Target, a HicB family protein from Desulfovibrionaceae: MKYMALLNKEKHGFGVSFPDFPDCTTFGADEEEAVDMAHEALAMFVELQLESGMDLPEPMSKQDVLDLPGTGDKKIFGVEVSDDGTDFEAVELTLHRYLLERIEQYADKYGVAPADFLAVAAREAMRKDVFKE

Starting nanobody: QVQLVESGGGLVQAGGSLRLSCAASGYISSSYRLGWFRQAPGKEREGVAAMHESYGITLYADSVKGRFTISRDKGKNTVYLQMDSLKPEDTATYYCAAWRRIGRTELEWHWGQGTQVTVSS

In silico complex, binder last:
Amino acid sequence: MKYMALLNKEKHGFGVSFPDFPDCTTFGADEEEAVDMAHEALAMFVELQLESGMDLPEPMSKQDVLDLPGTGDKKIFGVEVSDDGTDFEAVELTLHRYLLERIEQYADKYGVAPADFLAVAAREAMRKDVFKE
Amino acid sequence: QVQLVESGGGLVQAGGSLRLSCAASGYISSSYRLGWFRQAPGKEREGVAAMHESYGITLYADSVKGRFTISRDKGKNTVYLQMDSLKPEDTATYYCAAWRRIGRTELEWHWGQGTQVTVSS
């Protein structure tokens, strides 16, 4: 399924909203990050909605979105999501046991799963471009 | 193990309000999804409200948007469903659930016993 997203330039980056999912919003420091965050945010919303047995909204067409008030200064782009709840991939990682223990302890300290911690850490590392010289 | 116990159901007139509570025992990390489901006689169970605390997501079925509010009190390990402007079609057994992903397509579910909500016209 494909839902339209609205990209809005803001003082410190770009905001993203979804007309079909009013409560689904995200933000990126630049346009590329904002688009990446849009895909992730919508995937998480769609997953929770499908897990909860709730119907997904019928996607608005690009024309329907253009007819909404306040869209004239925003970019419109499509975001693909799976409607069968399989947007997630399981991966097997091999980490040094001491690093894994530290990850697990840190995640548990804040009440999150290790996978959720790793996702946050990866997004932060990419945002900071930690391998840039 | 996680155990969930609902309370706060009852009989109420249309337009009235109820607050359902779901007391949890056992460890519930913020990676759990938490939600309320309902089932009327002769119908399939349907999702009413859900939340994913790690991502700050809250969802509602279209039939209850603007009328129902899900929330959590971490200090009391309790999930709430505030139900306002109740309608006769809201009559159902309401269930609290906590679930998490344990594989690519596998979910681990914990359910409460259910509490009856009856809305009279």

The site centered on a target helix bearing hydrophobic M44, F45 and L48 beside acidic E47 and E51, with a second patch around target D108 and G111. Numbering is sequential along each chain rather than by an antibody scheme, and all mutations are in the binder. Every structure was predicted, and every outcome came from scoring those models, not from measurement.

## Mutant 1

In S30D/I57L, the replaced CDR1 serine had hydrogen-bonded to target G111, and the CDR2 isoleucine had packed against target M44, F45 and L48. The predicted effect was neutral, and the start remained the running best. D30 made no lasting contact and L57 kept only M44 and F45, so the contacts leave the tie unexplained.

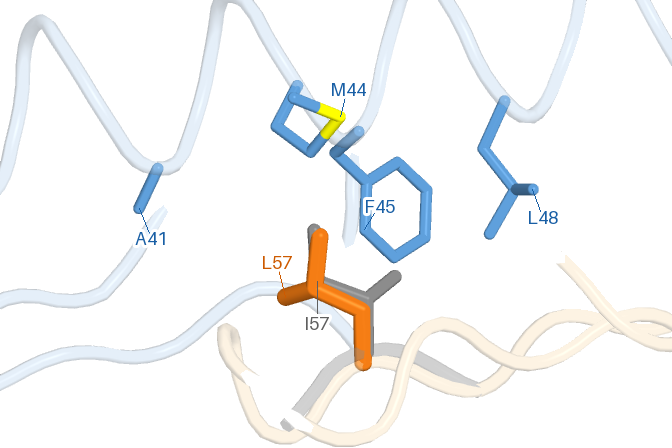
I57L near target M44, F45 and L48, with the old side chain gray, the new orange and target residues blue. In every panel, a dashed line is a polar contact in that particular model; a bond that most other predictions lack is treated as absent in the text.

## Mutant 2

S31Y/W99Y changed a serine grazing target A113 and D116, and a CDR3 tryptophan that packed and hydrogen-bonded with target E51. It was inferior by the score. Y31 reached target V120, while Y99 kept the packing without the hydrogen bond. Either mutation could have been responsible.

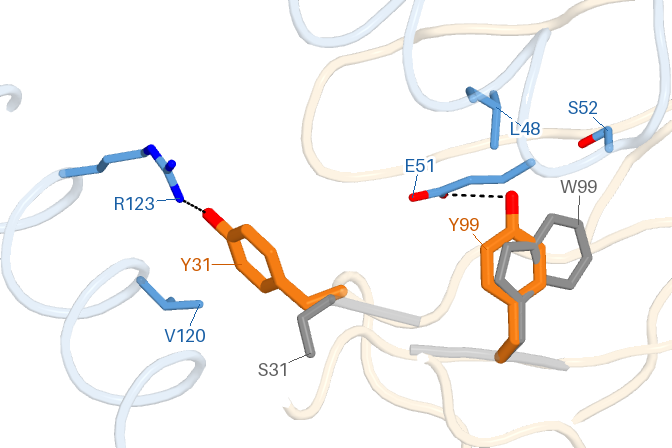
W99Y and S31Y with target E51, S52 and V120.

## Mutant 3

R33N/R101Y replaced two arginines, each salt-bridged to target E47 and E51. The predicted effect was strongly negative. No reliable pose emerged, probably because neutral side chains left the glutamates without positive partners.

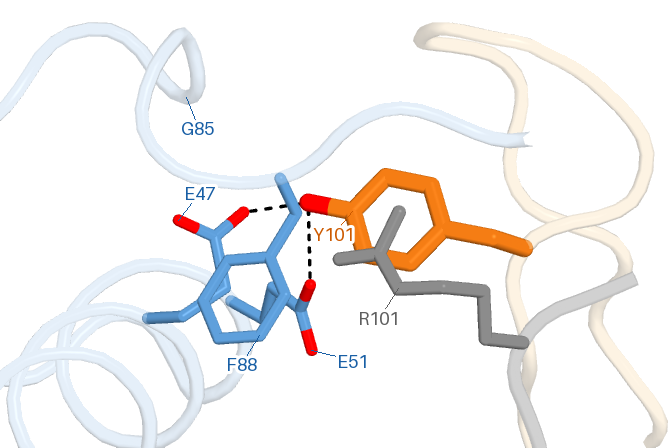
R101Y with target E47, E51 and F88.

## Mutant 4

R33K/E106L altered one of those arginines, which also touched target L48, and a glutamate without lasting contacts. Superior by the score, it became the running best. K33 kept both salt bridges and added packing on E51, while binder S30 and S54 gained target A113 and V112, respectively. Lysine's slimmer tip may have fitted better, although L106, still out of contact, could have contributed.

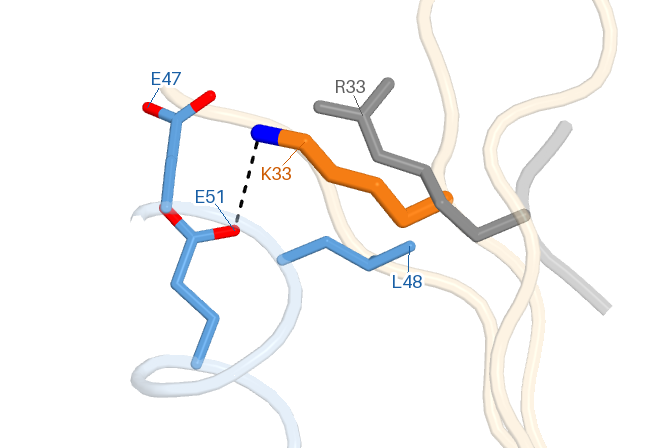
R33K with target E47, L48 and E51.

## Mutant 5

L59A/R101Q changed a leucine lying against target F45, L48 and Q49, and the arginine bridging target E47 and E51. The predicted effect was negative. The pose shifted, A59 lost F45, and Q101 only brushed E47. Reduced hydrophobic bulk and lost charge were both plausible causes.

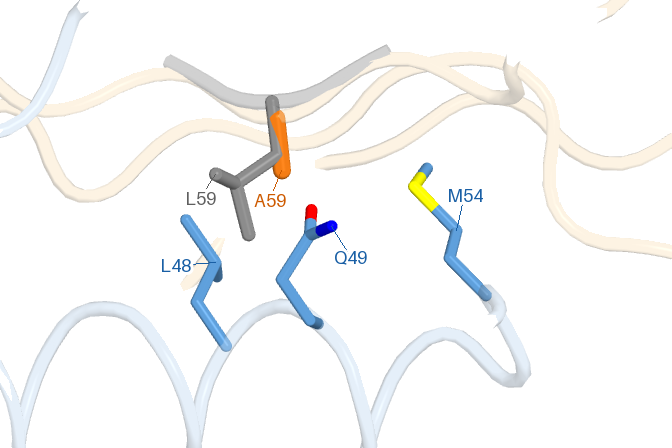
L59A with target L48, Q49 and M54.

## Mutant 6

Before S30N/R104I, the serine hydrogen-bonded to the target backbone at V112 and A113, and the arginine paired with target E89. The mutant was inferior by the score. N30 lost its hold and I104 merely grazed target F88, so losing either polar interaction may have mattered.

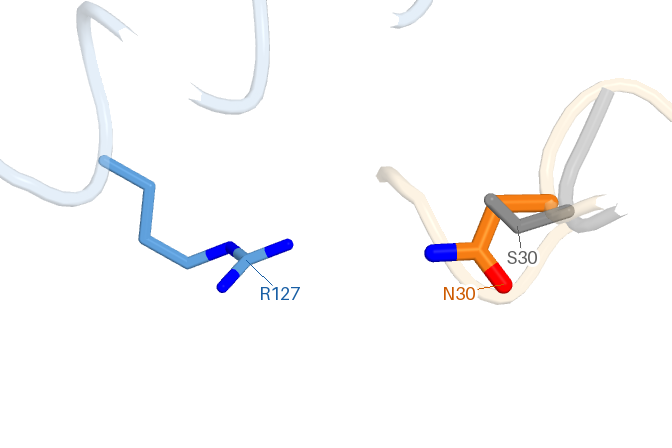
S30N with target R127.

## Mutant 7

I57L/W99Y revisited the isoleucine on target M44, F45 and L48, and the tryptophan on target L48, E51 and S52. Its predicted effect was negative. L57 kept all three partners, but Y99 left L48 and hydrogen-bonded to S52 instead of E51. With mutant 2, this suggested that tyrosine suited position 99 poorly.

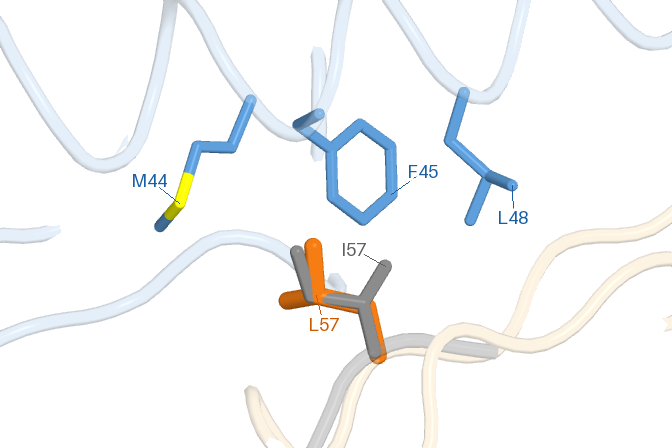
I57L with target M44, F45 and L48.

## Mutant 8

In T58I/R101I/I102M, the threonine had no lasting contact, the arginine bridged target E47 and E51, and the isoleucine grazed target A90. The result was inferior by the score. I58 brushed target D23, while I101 and M102 held nothing steadily. The missing salt bridges were the likeliest cause.

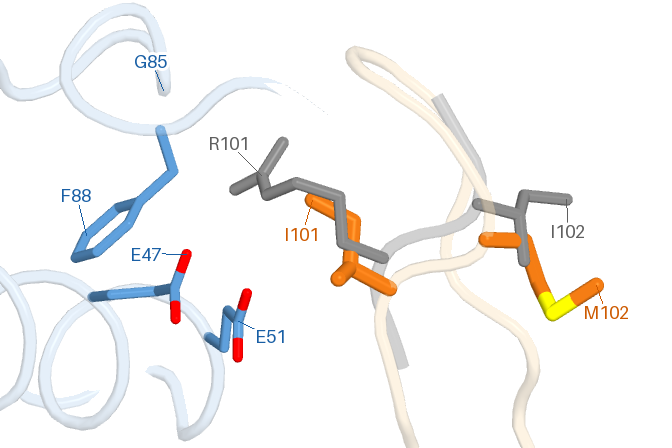
R101I and I102M with target E47, E51 and F88.

## Mutant 9

S30K/R104W/L107I replaced the binder's contacts with target V112 and A113, E89, and E51, respectively. Here the predicted effect was negative. I107 stayed on E51, but K30 disengaged, W104 only skimmed target F88, and the shifted pose lost hydrogen bonds to target D116. The bulkier residues may have displaced the loops.

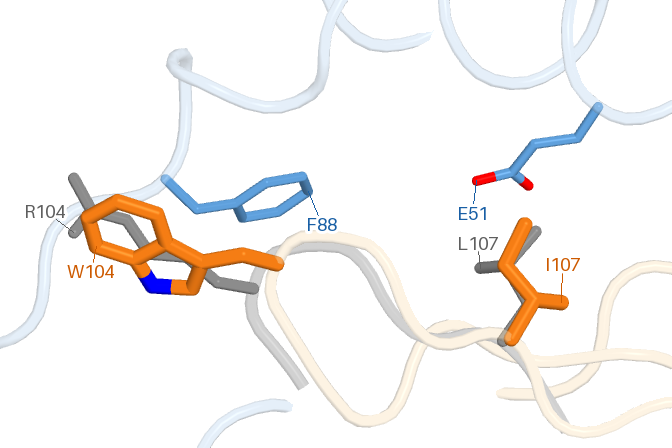
R104W and L107I with target E51 and F88.

## Mutant 10

K33H/R101Q changed both residues salt-bridged to target E47 and E51. It was far inferior by the score, and no dependable pose was found. Histidine is mostly uncharged at neutral pH, so this probably repeated the charge loss of mutant 3.

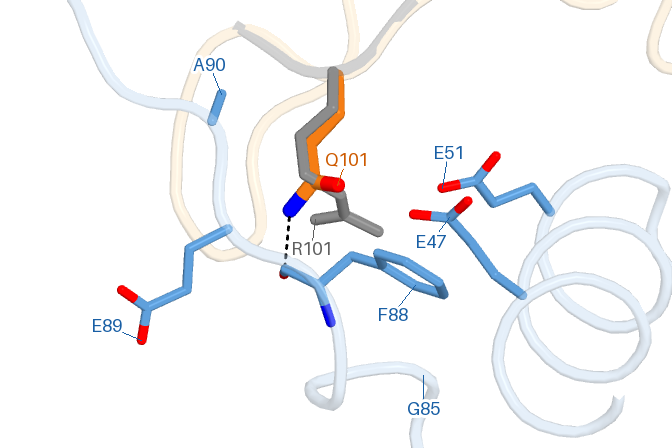
R101Q with target E47, E51 and F88.

## Mutant 11

H52E/I57L changed a CDR2 histidine grazing target M44 and L48, and the isoleucine packed on both and on F45. The predicted effect was positive, making this the running best. E52 settled against M44, L57 left L48, and binder Y55 traded target D116 for M37 and a hydrogen bond to E40. Since I57L had accompanied no earlier gain, H52E was the likelier contributor, perhaps by reseating CDR2.

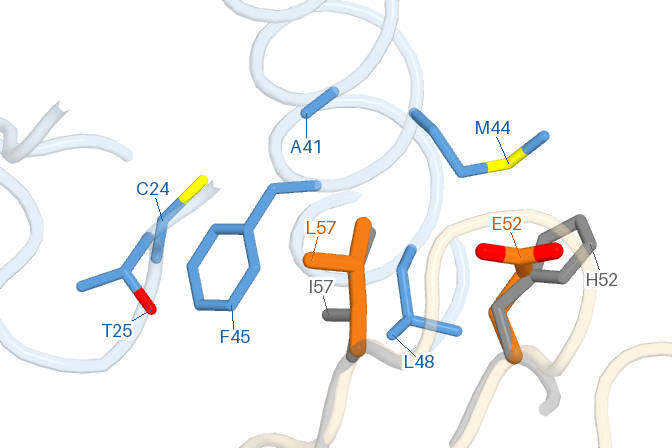
I57L and H52E with target M44, F45 and L48.

## Mutant 12

Y27M/K33N replaced a tyrosine by then out of steady contact and the lysine bridging target E47 and E51. The predicted effect was sharply negative. M27 found no partner, and N33 kept only target L48 and a hydrogen bond to E51, apparently a poor substitute for two salt bridges.

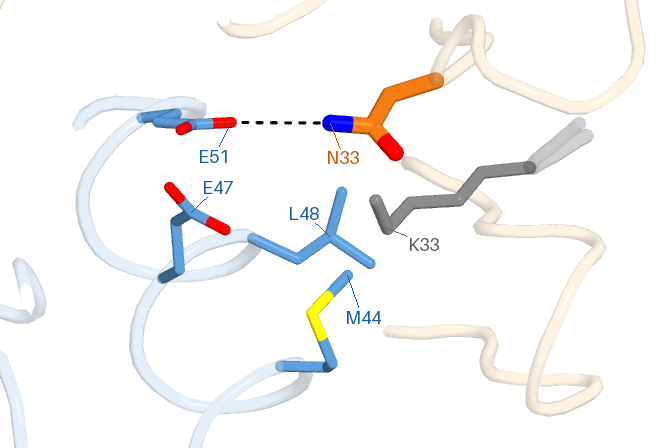
K33N with target E47, L48 and E51.

## Mutant 13

S29A/L59Y changed a serine without lasting contacts and the leucine on target F45, L48, Q49 and M54. By the score, it was inferior. A29 stayed free, while Y59 kept those partners and added target S52. The contacts did not explain the decline.

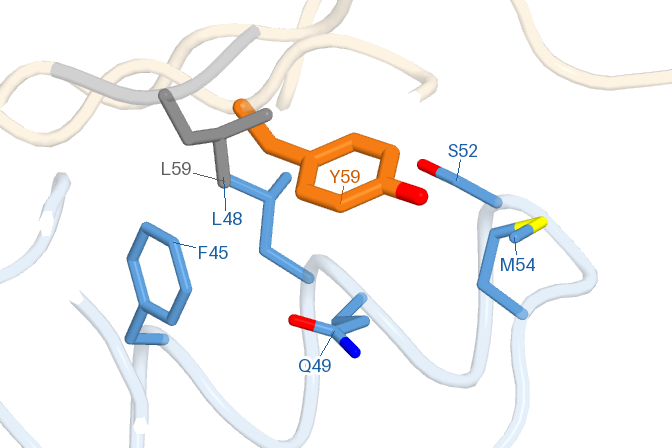
L59Y with target F45, L48, Q49, S52 and M54.

## Mutant 14

K33R/R100P altered the lysine paired with target E47 and E51, and a CDR3 arginine lacking steady contacts. The predicted effect was negative. R33 kept both bridges and P100 grazed E51, but binder R101 and L107 lost their interactions with E51. Proline may have reshaped CDR3, or the larger arginine may have crowded it.

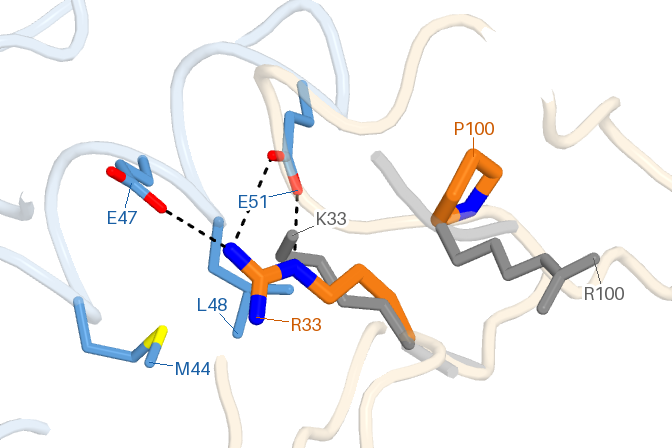
K33R and R100P with target E47, L48 and E51.

## Mutant 15

Y27F/S29D/W99F changed two CDR1 residues without lasting contacts and the tryptophan on target L48 and E51. It proved superior by the score and became the running best. F27 packed on target D108, D29 on target A113, and binder S30 gained hydrogen bonds to target G111 and D116. F99 packed on E51 with no hydrogen bond, so that bond was dispensable here. Better seating of CDR1 was a plausible reason, though no mutation was isolated.

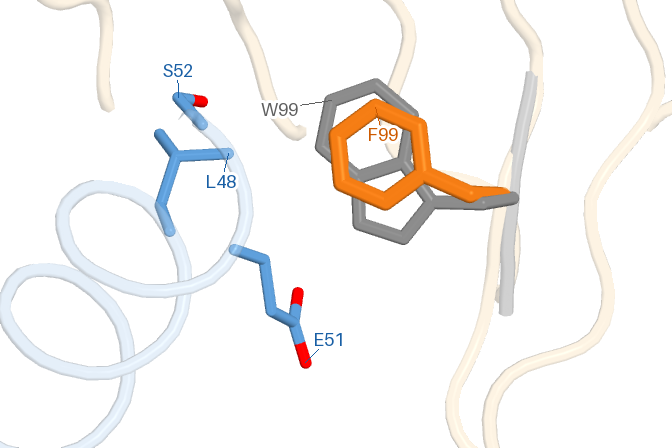
W99F with target L48, E51 and S52.

## Mutant 16

K33R/Y55F changed the bridging lysine and a tyrosine that packed along the target helix and hydrogen-bonded to E40. The predicted effect was negative. F55 kept the packing but lacked the hydroxyl for that bond. As in mutant 14, R33 kept its bridges while binder R101 lost its bridge to target E51, suggesting competition between the arginines.

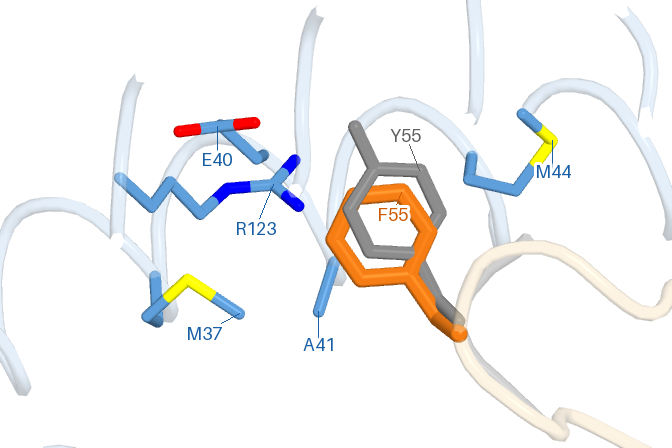
Y55F with target M37, E40, A41 and M44.

## Mutant 17

D29F/K33N/E52K replaced residues touching target A113, the E47 and E51 pair, and M44, respectively. It was markedly inferior by the score. F29 lost contact, K52 stayed on M44, and N33 again formed no salt bridge. Echoing mutant 12, this pointed to the charge at position 33.

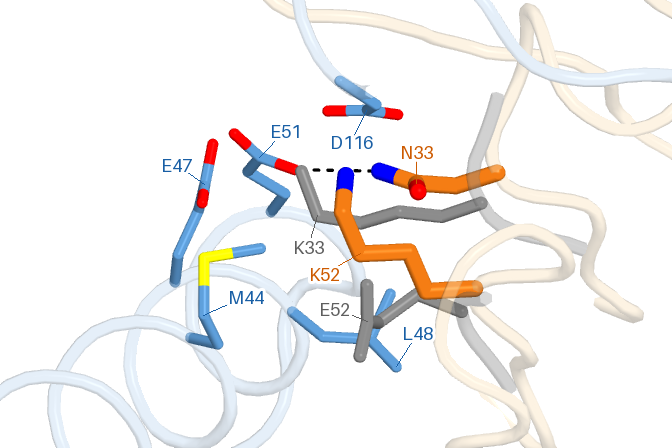
K33N and E52K with target M44, E47 and E51.

## Mutant 18

S31A/T58G trimmed a serine grazing target A113 and a threonine grazing target D23 and F45. The predicted effect was negative. Contacts hardly changed and offered no explanation, although glycine may have loosened CDR2.

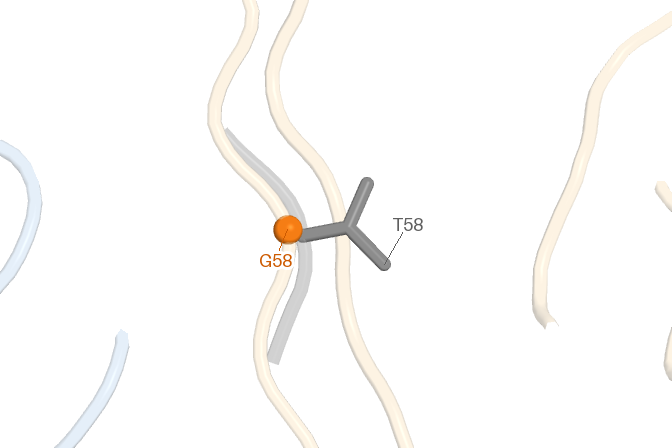
T58G, with no target residue close enough to be drawn.

## What this target wants

The overall best was mutant 15, carrying Y27F/S29D/R33K/H52E/I57L/W99F/E106L. It was far superior to the start by the score, with a confidently predicted interface.

Final nanobody: QVQLVESGGGLVQAGGSLRLSCAASGFIDSSYKLGWFRQAPGKEREGVAAMEESYGLTLYADSVKGRFTISRDKGKNTVYLQMDSLKPEDTATYYCAAFRRIGRTLLEWHWGQGTQVTVSS

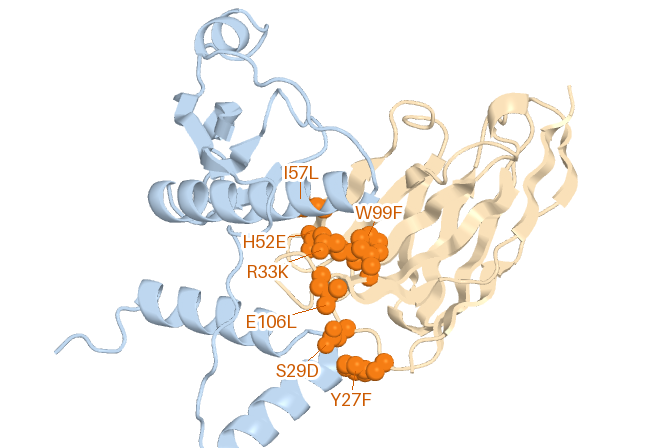
The final complex, with the target pale blue, the binder pale orange and mutated side chains as orange spheres.

Above all, the predictions favored positive charge at binder positions 33 and 101, facing target E47 and E51, preferably lysine at 33 and arginine at 101. Every mutant neutralizing position 33 fell steeply, and every one neutralizing 101 fell too, though always alongside other mutations.

On the helix's hydrophobic face, they favored aliphatic residues at binder 57 and 59, with Y55 supplying both a ring for packing and a hydroxyl for target E40. Binder E52 lay against target M44, and F99 and L107 against target E51. At the edges, the best design used F27, D29 and a small hydrogen-bonding S30 against the target's D108 to D116 stretch, and kept R104 near an acidic partner, finally target D84.

Beyond lost charge, the predictions argued, more tentatively, against tyrosine at binder 99, alanine or tyrosine at 59, asparagine or lysine at 30, and hydrophobic replacements at 104.